# Designing a minibinder against a GNAT family acetyltransferase

Our target was a GNAT family acetyltransferase from Enterococcus cecorum.

Here is its sequence, which may cover just one domain: MTVTEEELLAQGYRKYTGEKVDIYYNRNICEHVSNCVRGNPQVFEVGRKPWILSDNGEAQEVMRVVNTCTTGALKYVYKGENEMEFRLEENRFALLDGDKEIGEMTWSLGDSQIMIIDHTFVDPGYRGQGLAEQLVAHGVAFAREHHYQVIPLCPFAKKEFSQKSEYQDVLRK

We began with this 71-residue minibinder: QRIIFSPSFEERMKRYLSEENREKLIRIMERMINGGAGDEDWDDLDEDEWDIFAPAFGHRDFDDFIRRLRR

The site on the target took in strand residues such as L109, I114, I116, H119 and I151, a loop carrying L153, the start of a helix with P155 and K158, and the tail around R172. Every structure and binding effect you will meet here was inferred by computation, not observed in an experiment.

## M32->E

Our first candidate was M32->E. In the binder's second helix, M32 rested against target I151 and L153. With glutamate introduced, binding was predicted to weaken sharply. No reliable bound arrangement emerged, probably because a charge is costly to bury against two hydrocarbon side chains.

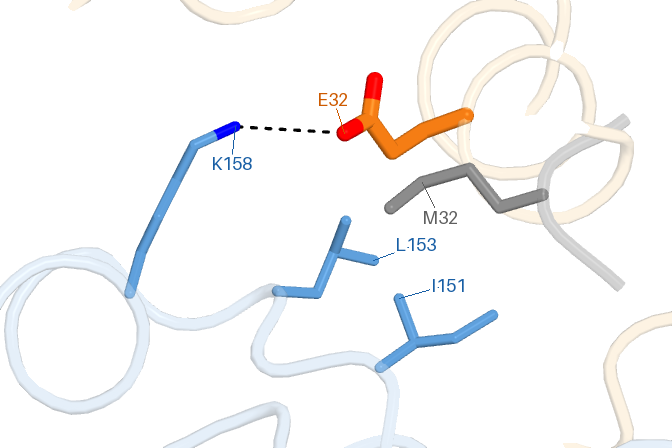
M32->E near target I151, L153 and K158, with the old side chain gray, the new one orange and target residues blue. Dashes in these pictures mark polar contacts in a single prediction; the description keeps to bonds found in a majority of the models.

## I33->D

Next door, binder I33 touched target I114 and I116 and made a backbone hydrogen bond to target R172. The predicted effect of I33->D on affinity was severely detrimental. The complex could not be modelled with confidence; a short, charged aspartate is presumably a poor partner for isoleucines.

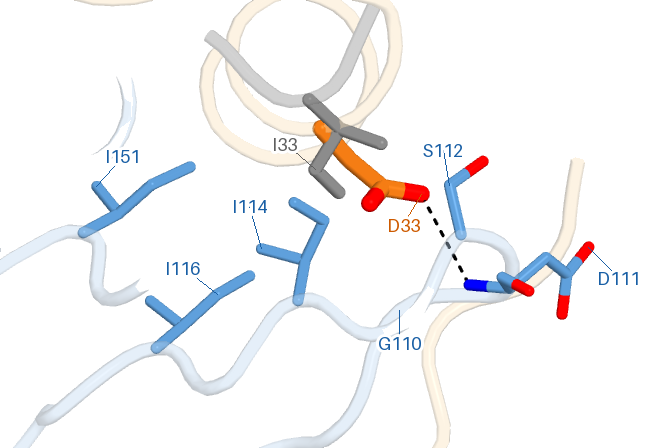
I33->D with target I114, I116, I151 and the G110 to S112 stretch.

## I4->T

Near the binder's N-terminus, I4 formed a backbone-to-backbone hydrogen bond with target L109. The I4->T candidate's computed affinity was far below that of the best design so far. It had no trustworthy placement on the target. Threonine can make the same backbone bond, so the contacts left this unexplained.

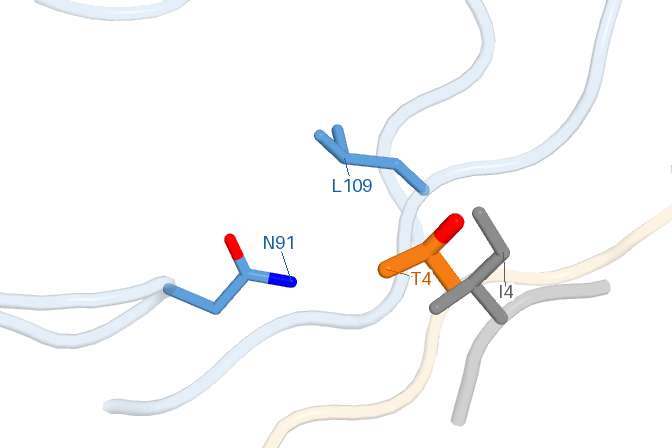
I4->T beside target L109 and N91.

## W42->F

In the binder's third helix, W42 lay against target L153 and K158. After W42->F, the modelled interface was much less stable. No dependable binding geometry was found, and the smaller ring may have been unable to fill tryptophan's space.

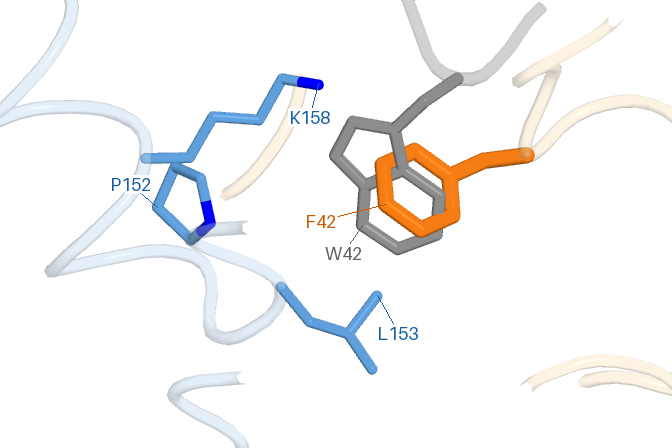
W42->F with target P152, L153 and K158.

## M32->Y

We returned to binder M32, the partner of target I151 and L153. With M32->Y, binding was expected to fall steeply. Again the binder had no convincing position. Taken with glutamate, this suggested that the spot suits a flexible, nonpolar chain better than a charge or a rigid ring. We still held the starting design.

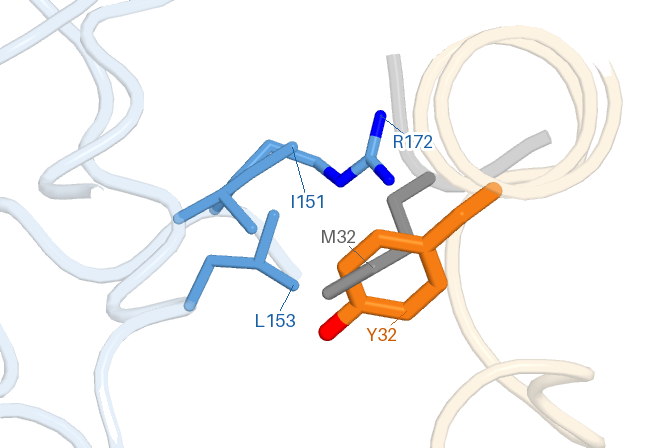
M32->Y with target I151, L153 and R172.

## R12->L

In the binder's first helix, R12 leaned on target H119. The computed effect of R12->L was detrimental. Leucine kept that contact, but binder D43 lost its salt bridge to target K158, while binder R68 moved away from the like-charged target R127. Perhaps a small shift cost more in attraction than it relieved in repulsion.

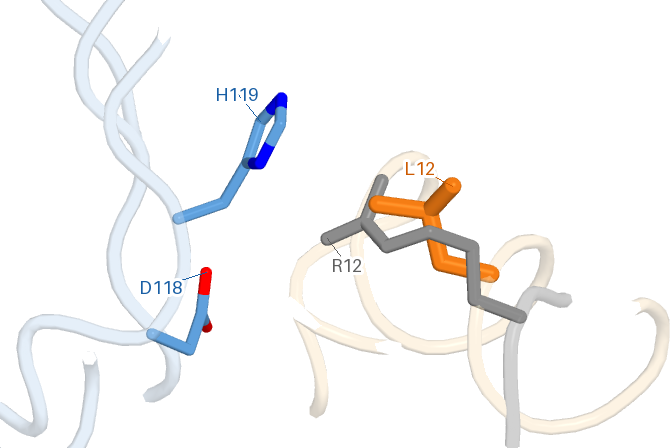
R12->L next to target D118 and H119.

## W50->F

W50, in the binder's fourth helix, covered target P155. The W50->F candidate seemed, in prediction, to have lower affinity than the best design so far. Phenylalanine still reached the proline, but probably offered it less surface than tryptophan's double ring.

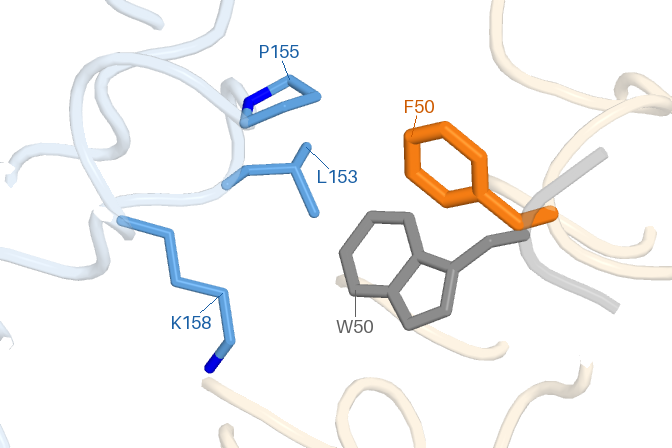
W50->F with target L153, P155 and K158.

## H59->Y

H59 sat in a binder loop, without a consistent partner on the target. After H59->Y, the interface was predicted to be far more stable. Tyrosine settled against target P155, joining binder W50, F57 and F65. Proline stacks well against aromatic faces, which likely explains the gain. We carried this mutation forward.

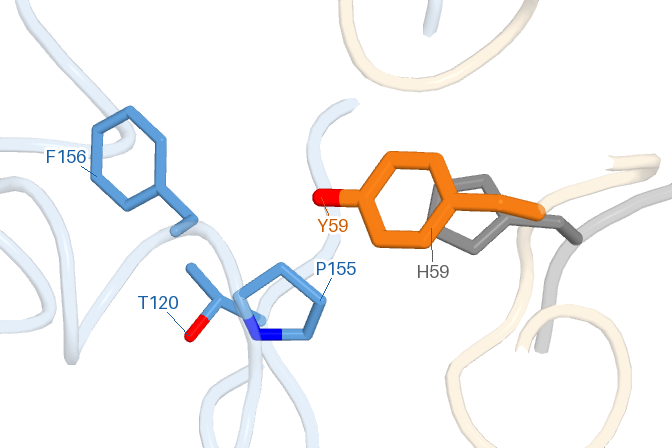
H59->Y with target T120, P155 and F156.

## I4->Q

Now back to binder I4 and its backbone bond with target L109. With I4->Q introduced, predicted binding stayed about the same, and we kept isoleucine. The bond survived, as you might expect of a main-chain contact. Why threonine had behaved differently was unclear, although it was tried before Y59 was present.

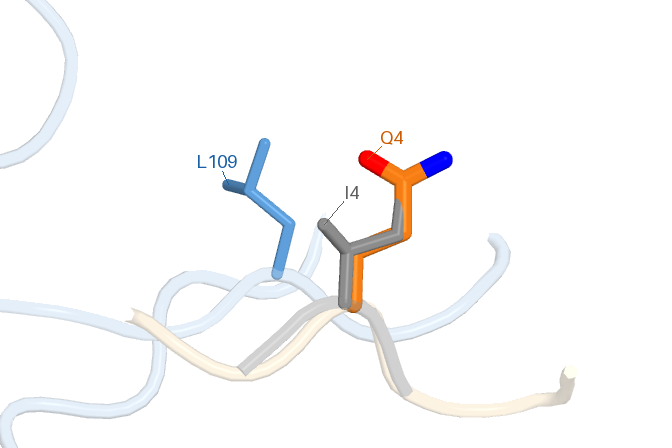
I4->Q beside target L109.

## N34->R

N34, in the binder's second helix, only grazed target R172. The expected effect of N34->R on affinity was beneficial. Arginine hardly touched that residue either, but binder A37 now met target L171 and formed a backbone-to-backbone hydrogen bond with target R172, and binder M32 gained contact with target L153. The benefit was probably indirect, through better seating of the helix end and the following loop. This mutation joined H59->Y in the best design so far.

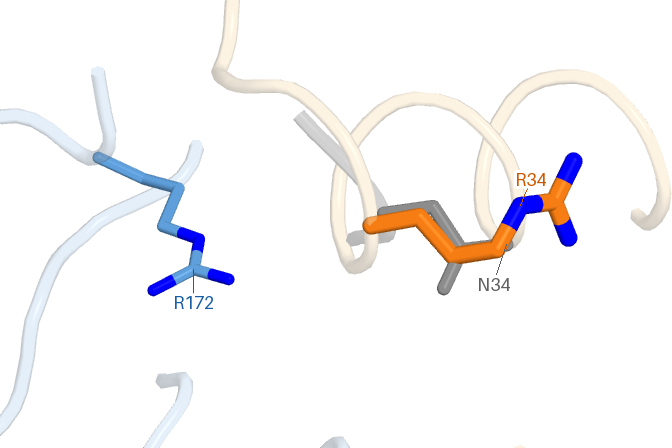
N34->R near target R172.

## W50->Q

We revisited binder W50, which lay over target P155. The W50->Q candidate's modelled affinity was much lower than that of the best design so far. Glutamine made no lasting target contact; binder F9 also left target L153, and binder A37 lost its hold on target L171 and R172. Together with phenylalanine, this pointed to a need for a broad aromatic face.

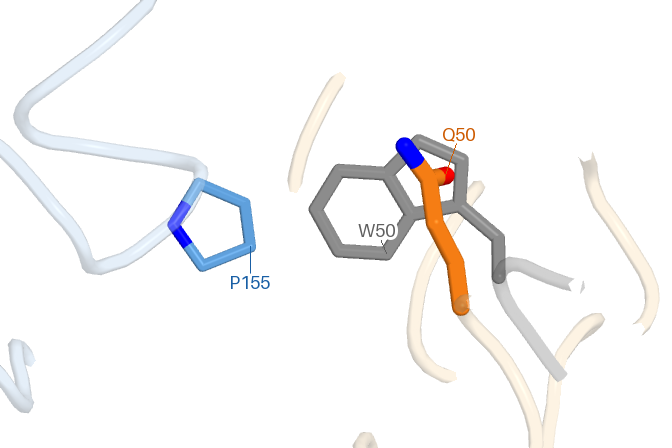
W50->Q near target P155.

## R70->L

R70, in the binder's last helix, had no regular contact with the target. After R70->L, the computed interface was less stable. Leucine found no partner either, and binder M32 slipped off target L153. The local contacts did not explain that distant change.

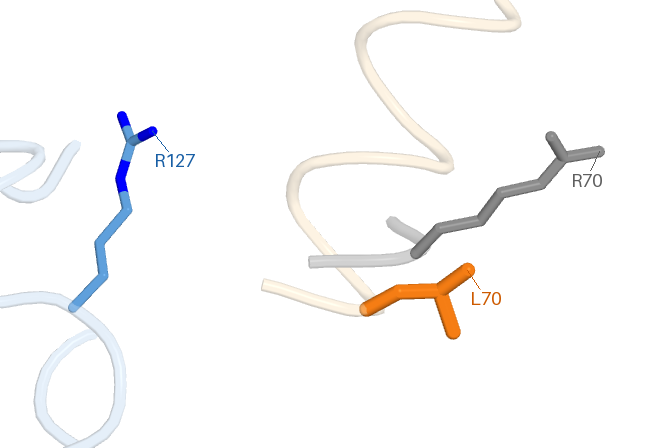
R70->L with target R127.

## G35->D

At the end of the binder's second helix, G35 just brushed target K173. With G35->D, binding was predicted to weaken. Aspartate stayed at the fringe of that lysine and formed no salt bridge, though binder I33 picked up target I151. Glycine's backbone freedom may matter where a helix turns into a loop.

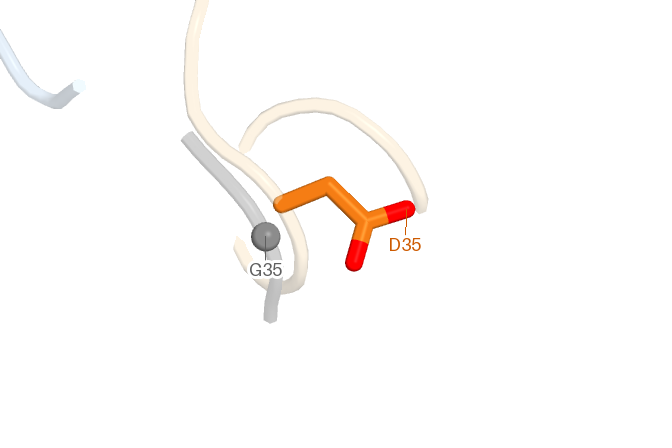
G35->D, with no target residue close enough to be drawn.

## I4->Y

Binder I4, hydrogen-bonded through its backbone to target L109, next became tyrosine. From I4->Y, essentially no effect on affinity was expected. The bond held and the ring lay against target L109, while binder W42 gained target K158 and binder F65 gained target F156. Extra contacts evidently need not improve a prediction, and isoleucine stayed.

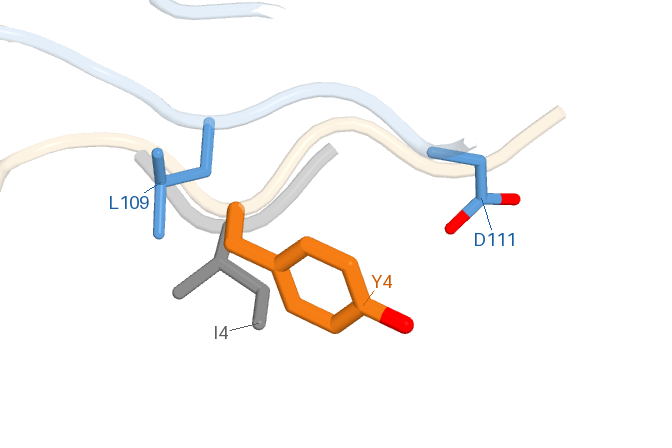
I4->Y with target L109 and D111.

## D43->E

In the binder's third helix, D43 formed a salt bridge with target K158. The D43->E candidate's predicted affinity was far lower than that of the best design so far. Glutamate kept the bridge and also pressed against the lysine, but binder A37 lost target L171 and R172. The longer side chain may have nudged the neighbouring loop out of place.

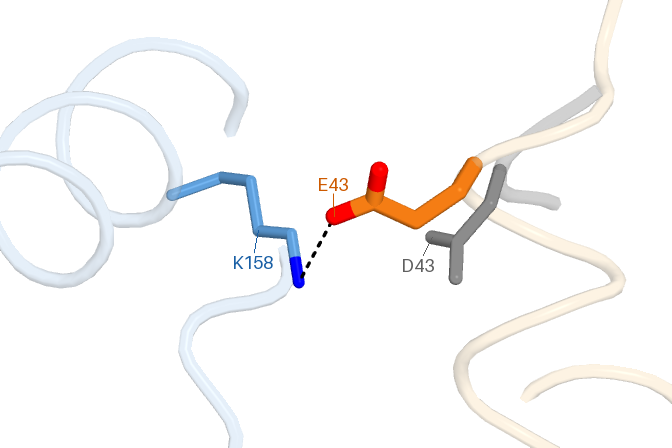
D43->E at target K158, with the old binder laid onto the new pose.

## What this target wants from a binder

The best design overall was H59->Y + N34->R. It had a confidently modelled interface and was predicted to bind far better than the start.

Here is its sequence: QRIIFSPSFEERMKRYLSEENREKLIRIMERMIRGGAGDEDWDDLDEDEWDIFAPAFGYRDFDDFIRRLRR

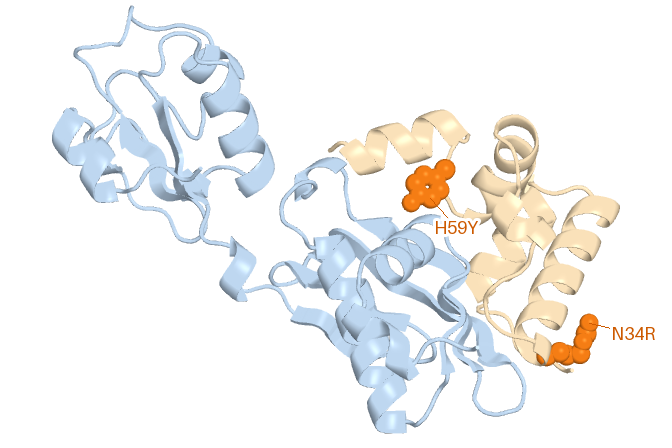
The whole final complex, target pale blue and binder pale orange, with the side chains that differ from the start as orange spheres.

So what should you take home? The predictions favored aromatic rings around target P155, especially tryptophan at binder 50 and tyrosine at 59, alongside F57 and F65. Against target I114, I116, I151 and L153, they favored nonpolar side chains of the right shape: binder M32, I33 and W42, accompanied by the untested F9 and M29.

At the edges, they favored the short binder D43 opposite target K158, and binder R34, which came with A37's backbone bond to the target's tail. Binder position 4 worked mainly through its backbone and accepted glutamine or tyrosine, though threonine fared badly in the starting design.

They argued against charges on the hydrophobic patch, a tyrosine ring at binder 32, shrinking either interface tryptophan and lengthening D43. They also favored keeping binder R12, G35 and R70, so even a residue with little or no target contact was not necessarily free to change.